Engineer: The target is a flavodoxin-like domain-containing protein from Lactobacillales: MTRISILYASTEGNTQSFVDKLKTIAESNGDQLEARMIGDETEYANETTPYVAIVPTYLTGGTGTGPDVVENFTNALGEYIEFGRNSHYLKGVIGSGNRNFNVQFNLTALRYADKFKVPMLFAYELRGSQFDAVKAYNIMKPLFGG

The starting minibinder has 69 residues: QDIDGYNLTEDEKIAARVFARNLDAFRAMGEPARETAREQFARFIEIFDSPRFKELTEALAEEFLRRNQ

The two are predicted to dock like this:
């Protein structure tokens, strides 16, 4: 039994949909997947075990200083990872994006990977397919001892 | 490789650094992860549509292979 831990930011339910697919795949393999959404009202806490971050791009990438709300959502997850020693337990990032924003496709996840010096494990579009979720699960599982 | 010599945008430089880190990380994770990494960065090459970024990623991959012979 492998215990997989995910922190994520979500907009419009797309990331939540992908996380739900990941949970189903983990359960069908006898594993446990915990996923927690990090937003502006999330209290900072100390992580003590490995986790992966799922980061949607259009929260940050397209507009720069556009709608301040988008920057706030992106800032919350990034600030949570920076809190205390939380970045020490971050093992990688997964990006989601929209190909219609070409240059900004998965840019937030790339920036997180570079900032926190971790691999960018996977990238998918919008809600992600079942095949995307199977690939992401197989990539994450070894990072948690599976 | 000298990323600055390719006259890249800041986001292309970020992507190139992440690509190099991913080569190291996925080497330890076996062939399924390596195939996924190749697919991932092929998508970035398509999205950036930048011959200079493509040339840099190819050079980084070649250098990685040479260093690990």
């Amino acid at each position: 039994m492998t215990r997989i831990s995910i922190l994520y930011a979500s907009t419009e339910g797309n990331t939540q949909s992908f996380v739900d697919k990941l949970k189903t795949i983990a359960e069908s393999n006898g594993d446990q997947l915990e996923a927690r959404m990090i937003g502006d009202e999330t209290e900072y806490a100390n992580e003590t075990t490995p986790y992966v971050a799922i980061v949607p791009t259009y929260l940050t990438g397209g507009t720069g200083t556009g709608p301040d709300v988008v920057e706030n959502f992106t800032n919350a997850l990034g600030e949570y990872i920076e809190f205390g020693r939380n970045s020490h337990y971050l093992k990688g990032v997964i990006g989601s994006g929209n190909r219609n924003f070409n240059v900004q496709f998965n840019l937030t996840a790339l920036r997180y990977a570079d900032k926190f010096k971790v691999p960018m494990l996977f990238a998918y579009e919008l809600r992600g397919s079942q095949f995307d979720a199977v690939k992401a699960y197989n990539i994450m599982k070894p990072l948690f001892g599976g | 490789q000298d990323i600055d010599g390719y006259n890249l945008t800041e986001d292309e430089k970020i992507a190139a650094r992440v690509f190099a880190r991913n080569l190291d990380a996925f080497r330890a994770m076996g062939e399924p992860a390596r195939e996924t990494a190749r697919e991932q960065f092929a998508r970035f090459i398509e999205i950036f549509d930048s011959p200079r970024f493509k040339e840099l990623t190819e050079a980084l991959a070649e250098e990685f292979l040479r260093r690990n012979q």

What is the site like?

Analyst: Residues numbered 99 and above are the target's, and lower ones here are the binder's. The binder's first two helices lie against a helix bearing Leu110, Arg111 and Asp114, a loop from Lys117 to Leu121, and nearby Arg99 and Ile139. Every structure and outcome here is computed, not measured in a lab.

Engineer: The first trial is D11N, E39D, R43N and F44L. Asp11 pairs with Arg111, Glu39 with Lys135 and Arg43 with Glu125, while Phe44 contacts Phe105, Asn106, Leu110 and Met120. Does this favour binding or disfavour it?

Analyst: Neither, the prediction suggests, so the start stays. Asn11 hydrogen-bonds to Arg111, Leu44 keeps only Leu110, and Asp39 and Asn43 make no stable contact. Those salt bridges seem dispensable.

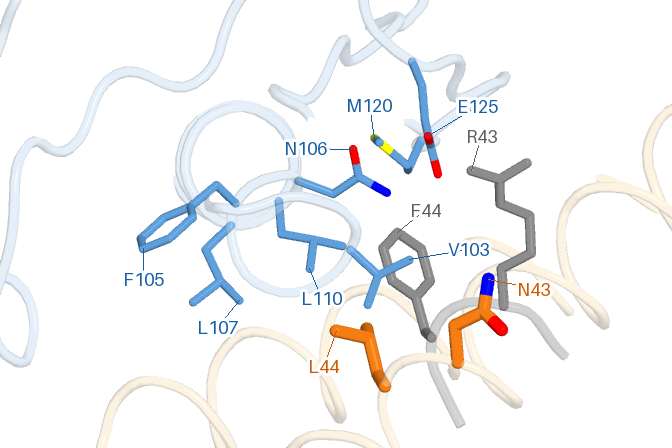
F44L and R43N near target Phe105, Leu110 and Glu125, with old side chains gray, new ones orange and target residues blue. Dashes in these pictures mark polar contacts in a single prediction; some don't hold up in repeat predictions, and the text doesn't count them.

Engineer: Take R21F, A25Y, F26V and Q40K. Arg21 rests on Lys117 and Val118, Ala25 on Pro119 and Gln40 on Phe122; Phe26 grazes Met120. Is binding predicted to strengthen or weaken?

Analyst: To weaken greatly. Phe21 keeps Lys117 and Tyr25 keeps Pro119, but Val26 and Lys40 disengage, the binder shifts, and its Ile139 contacts go. Two new rings may crowd the target's loop.

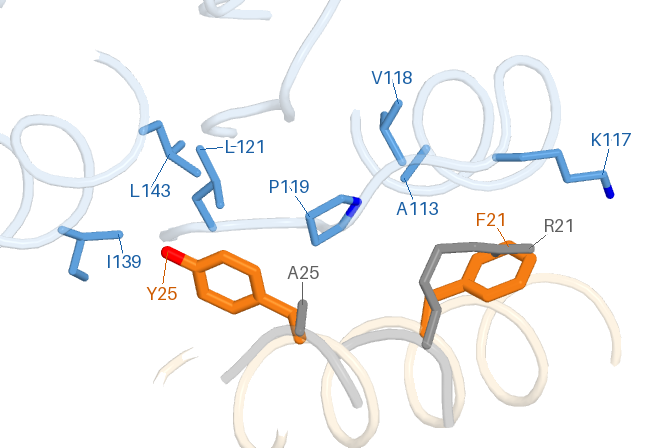
R21F and A25Y by target Lys117, Val118 and Pro119.

Engineer: I'm thinking about I14L, A15G and R43T. Ile14 sits against Leu110, Arg111 and Asp114, Ala15 brushes Leu110, and Arg43 pairs with Glu125. Worth it?

Analyst: Probably not; binding is predicted to fall. Leu14 keeps those partners and Thr43 meets Phe105, but Gly15 loses touch, Asp11 leaves Leu107, and Phe44 leaves Phe105 and Asn106. Glycine may loosen the helix.

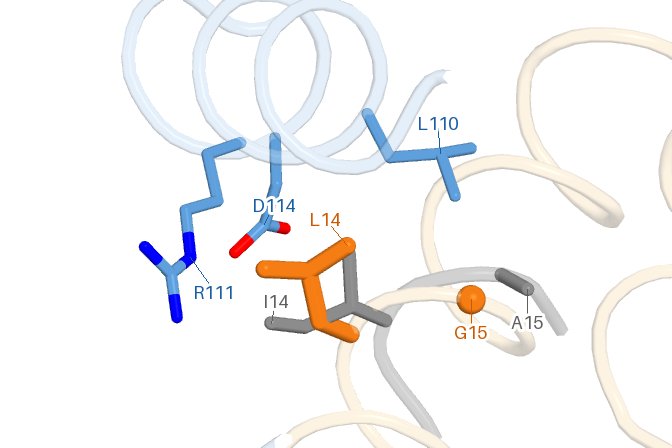
I14L and A15G by target Leu110, Arg111 and Asp114.

Engineer: With V18N and R43E, Val18 lies on Leu110, Ala113 and Asp114, and Arg43 sits between Glu125 and like-charged Arg99. Would this bind better or worse than the running best?

Analyst: Worse, as modelled. Asn18 keeps Leu110 and hydrogen-bonds to the Met120 backbone, while Glu43 only skims Phe105. One hydrogen bond may not repay burying a polar group.

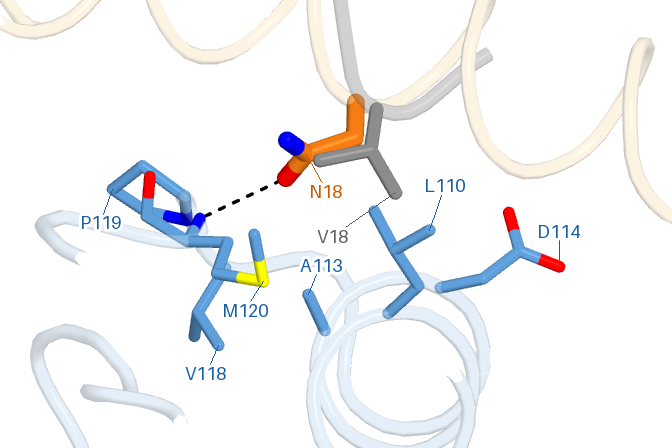
V18N by target Leu110, Ala113 and Met120.

Engineer: Consider R21D, F26Y and M29F. Arg21 contacts Lys117 and Val118, Phe26 grazes Met120, and Met29 meets Ile139. Is my colleague right that this binds more poorly?

Analyst: Yes, by the prediction. Tyr26 hydrogen-bonds to the Met120 backbone and Phe29 finds Leu143, but Asp21 hardly reaches Lys117. Arginine's length may matter more there than complementary charge.

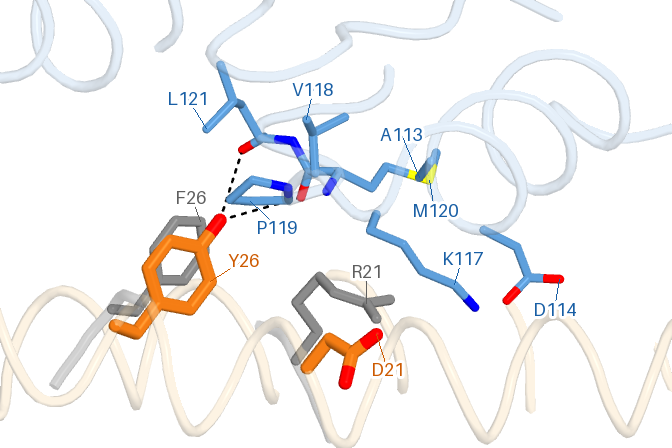
R21D and F26Y by target Lys117, Val118 and Met120.

Engineer: Next are A33P and R43Y. Ala33 has no stable contact, and Arg43 lies near Arg99 while pairing with Glu125. Do they favour binding or disfavour it?

Analyst: They favour it in the prediction, giving a new running best. Tyr43 settles on Ala123 and Met29 gains Leu143, though Thr36 loses Ile139 and Phe44 loses Phe105. Removing arginine has not helped in earlier combinations, so the ring's packing may matter. Pro33 makes no contact but could steady the second helix's start.

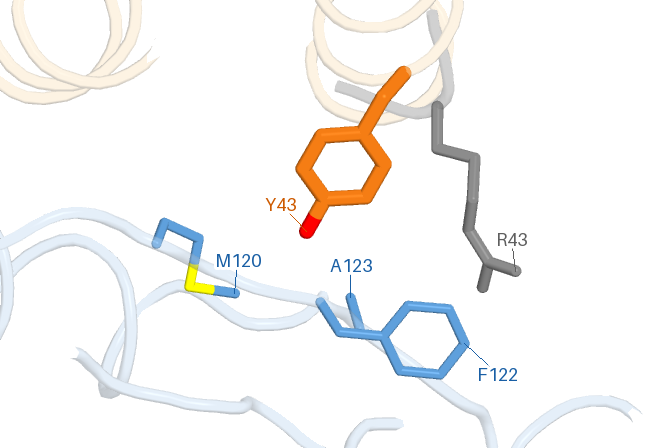
R43Y by target Met120, Phe122 and Ala123, with the old binder laid onto the new pose.

Engineer: Take A15E, Y43M and I47Q. Ala15 brushes Leu110, Tyr43 covers Ala123, and Ile47 grazes Asn102 and Leu110. Is binding predicted to strengthen or weaken?

Analyst: To weaken sharply. Glu15 presses on Leu110, Met43 has no lasting partner, and Gln47 skims Gln104, Phe105 and Asn106. Losing the ring and putting charge against leucine are both plausible costs.

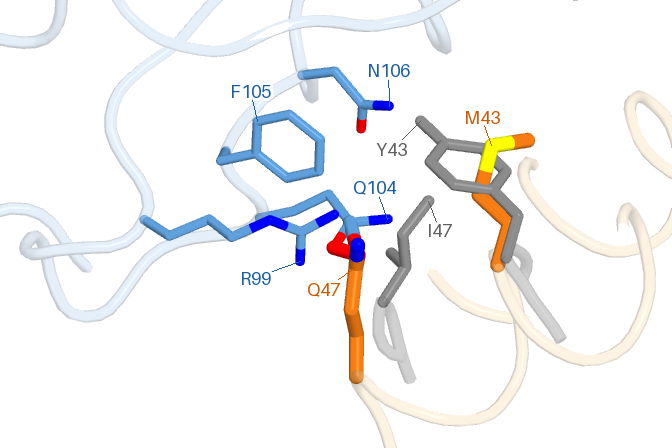
I47Q and Y43M near target Gln104, Phe105 and Asn106, with the old binder laid onto the new pose.

Engineer: What about D11I and V18L? Asp11 touches Leu107 and pairs with Arg111, and Val18 contacts Leu110, Ala113 and Asp114. Worth trying?

Analyst: Probably not; a large drop is predicted. Ile11 disengages, and although Leu18 keeps its partners, Ile14 loses Leu110 and Arg111. The bulkier leucine may prop the helix away, with no polar residue at 11 to hold Arg111.

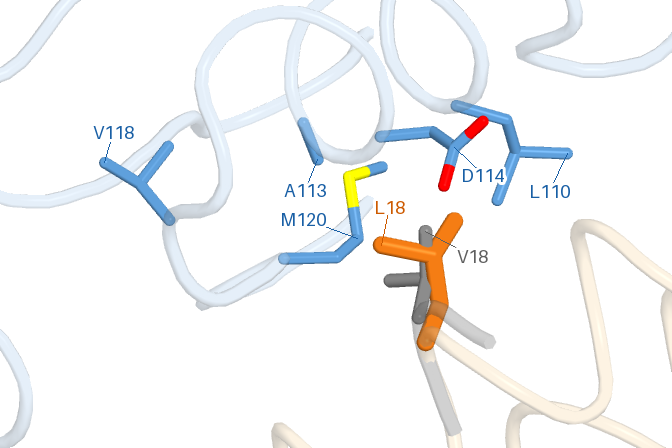
V18L by target Leu110, Ala113 and Asp114.

Engineer: Now I14L, V18A, Y43N and F48L. Ile14 and Val18 sit on Leu110 and Asp114, Tyr43 on Ala123, and Phe48 grazes Leu110. Better or worse than the running best?

Analyst: Far worse in the prediction, with no reliable placement of the binder. Shrinking three side chains probably removes too much packing, but no single change can be blamed.

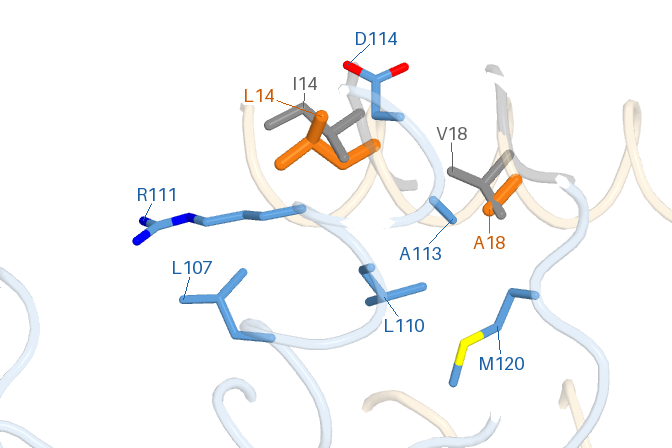
V18A and I14L by target Leu110, Arg111 and Asp114.

Engineer: Consider R17K, V18A and N22H. Arg17 pairs with Asp114, Val18 contacts Leu110, and Asn22 lies on Pro119 and hydrogen-bonds to the Met120 backbone. My colleague expects poorer binding. Is that so?

Analyst: Yes, much poorer as computed, and the binder's position is uncertain. Alanine may leave a hollow, while lysine and histidine may miss the original polar geometry.

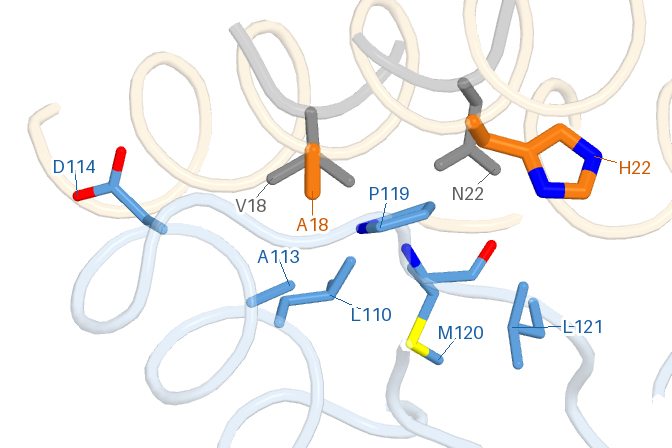
V18A and N22H by target Leu110, Pro119 and Met120.

Engineer: In R17E and F26M, Arg17 pairs with Asp114, and Phe26 now rests on Leu121 and Ile139. Do these favour binding or disfavour it?

Analyst: They are predicted to disfavour it strongly. Glu17 faces like-charged Asp114, and Met26 disengages. Repulsion and lost packing likely outweigh a regained salt bridge between Glu39 and Lys135.

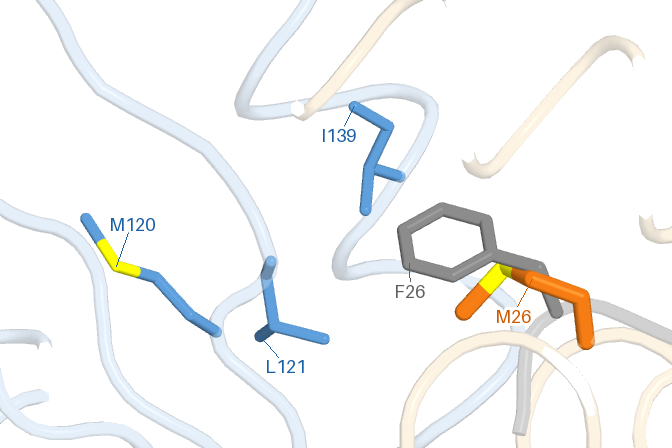
F26M by target Met120, Leu121 and Ile139.

Engineer: Take R17Q, E46R, I47L and F48Q. Arg17 pairs with Asp114 and Glu46 with Arg99, while Ile47 and Phe48 lightly touch Leu110. Is binding predicted to strengthen or weaken?

Analyst: To weaken greatly, with no dependable bound structure. Both salt bridges lose the charge they need, and Arg46 would probably repel Arg99.

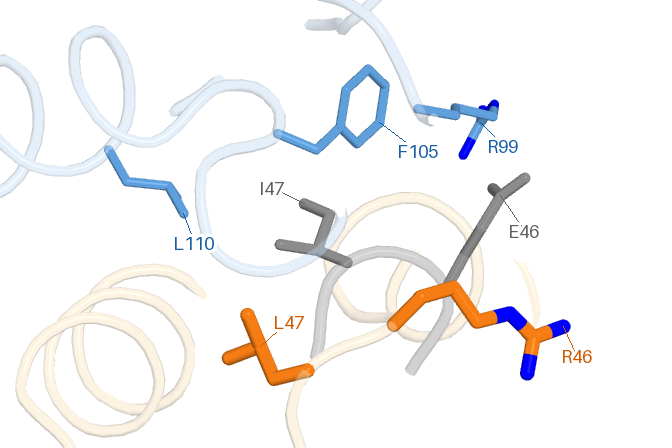
E46R and I47L near target Arg99, Phe105 and Leu110.

Engineer: I'm thinking about E31Y, I47E and E55K. Glu31 and Glu55 have no stable contacts, and Ile47 grazes Asn102 and Leu110. Worth it?

Analyst: Probably, yes. A gain in binding is predicted, and this becomes the running best. Glu47 pairs with Arg99, lies on Phe105 and hydrogen-bonds through its backbone to Gln104. Phe48 settles onto Leu110, Tyr31 brushes Ile139, and Lys55 stays clear. A second acid at Arg99 is the likeliest reason, though it is not tested alone.

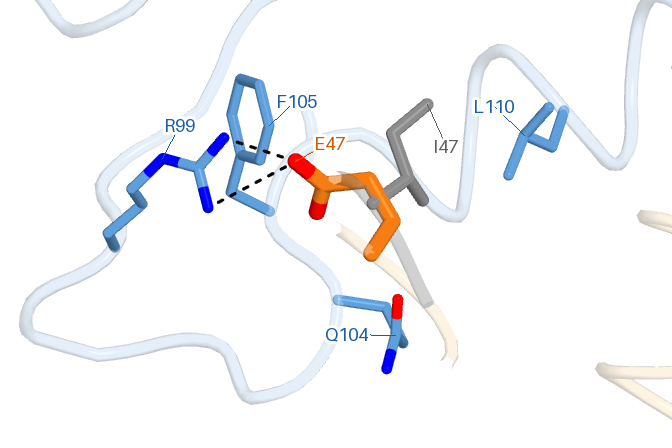
I47E by target Arg99, Gln104 and Phe105.

Engineer: Now D11P, R17S, N22M and F44N. Asp11 pairs with Arg111, Arg17 with Asp114, Asn22 bonds to the Met120 backbone, and Phe44 contacts Leu110. Better or worse than the running best?

Analyst: Predicted to be far worse, with no trustworthy placement. Three polar links and a hydrophobic contact are presumably lost together.

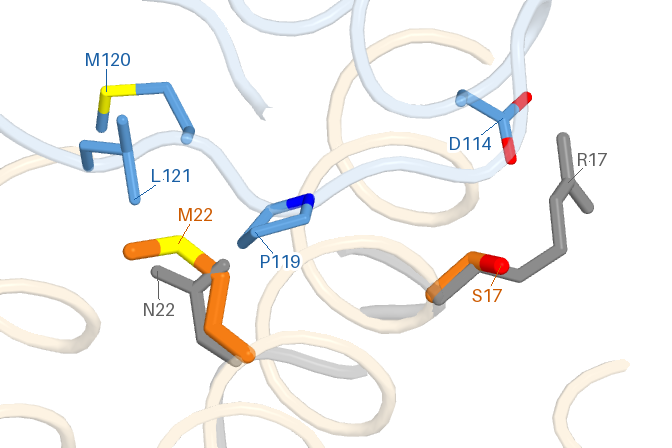
N22M and R17S by target Asp114, Pro119 and Met120.

Engineer: Consider F26M and Y31K. Phe26 lies on Leu121 and Ile139, and Tyr31 brushes Ile139. Does this bind more poorly, as my colleague thinks?

Analyst: Yes, the prediction agrees. Met26 keeps only Leu121, and Lys31 has no lasting contact. The rings may cover this nonpolar patch better than flexible chains.

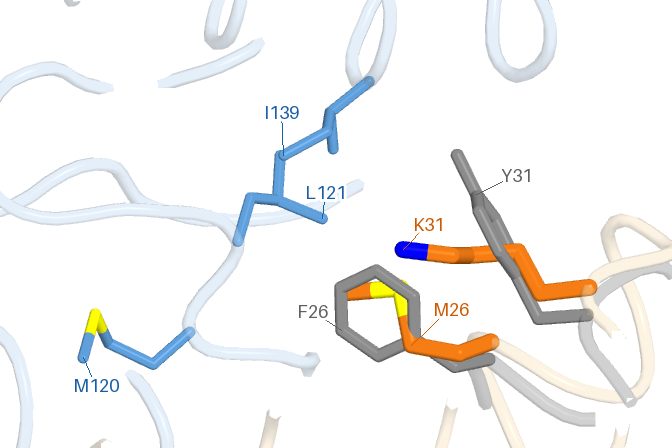
F26M and Y31K by target Leu121 and Ile139.

Engineer: Next are N7P, T36I, R52E and K54V. None of the old residues holds a stable target contact. Do they favour binding or disfavour it?

Analyst: They favour it, as computed, and all four are kept. The new residues make no stable contact either, and Ile139 merely trades Phe26 for Met29. The contacts don't explain the gain.

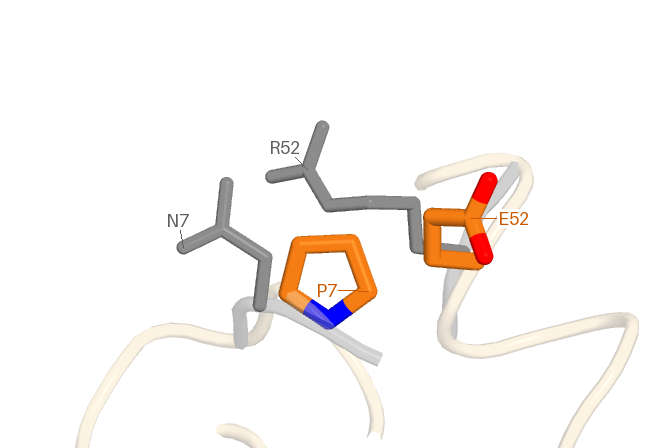
N7P and R52E, with no target residue close enough to be drawn.

Engineer: Which design is best overall?

Analyst: That one, carrying N7P, E31Y, A33P, T36I, R43Y, I47E, R52E, K54V and E55K. It is predicted to bind far better than the start, with a confidently modelled interface. Its sequence is: QDIDGYPLTEDEKIAARVFARNLDAFRAMGYPPREIAREQFAYFIEEFDSPEFVKLTEALAEEFLRRNQ

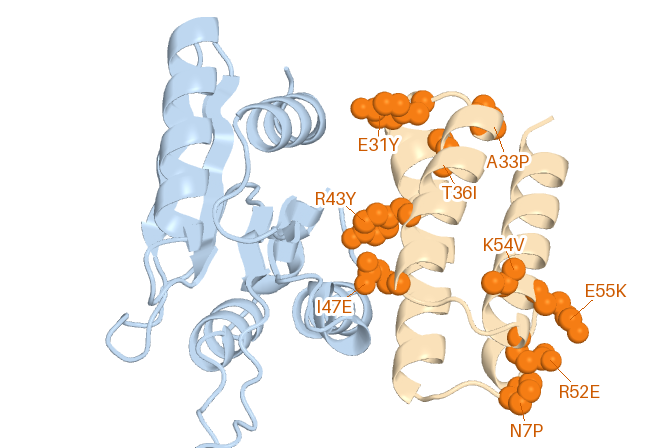
The whole final complex, target pale blue and binder pale orange, with side chains that differ from the start as orange spheres.

Engineer: So what does this target want from a binder?

Analyst: The predictions favour a hydrophobic centre with matched charges around it, though grouped changes leave each position's share uncertain. Ile14 and a compact Val18 cover Leu110, joined by Phe44 and Phe48. Arg17 pairs with Asp114, and Asp11 with Arg111, where asparagine seems tolerated. Along the target's loop, they favour a long Arg21, a small Ala25, and Asn22 bonding to the Met120 backbone. Phe26 and Met29 cover Leu121, Ile139 and Leu143. On the second helix, they favour Tyr43, which in the final design lies on Met120 and Ala123 and hydrogen-bonds to Asn106, plus glutamates at 46 and 47 facing Arg99.

They disfavour combinations that resize Val18 or make it polar, replace Arg17 or Asn22, remove the rings at 26 or 43, or put like charges against Asp114 or Arg99.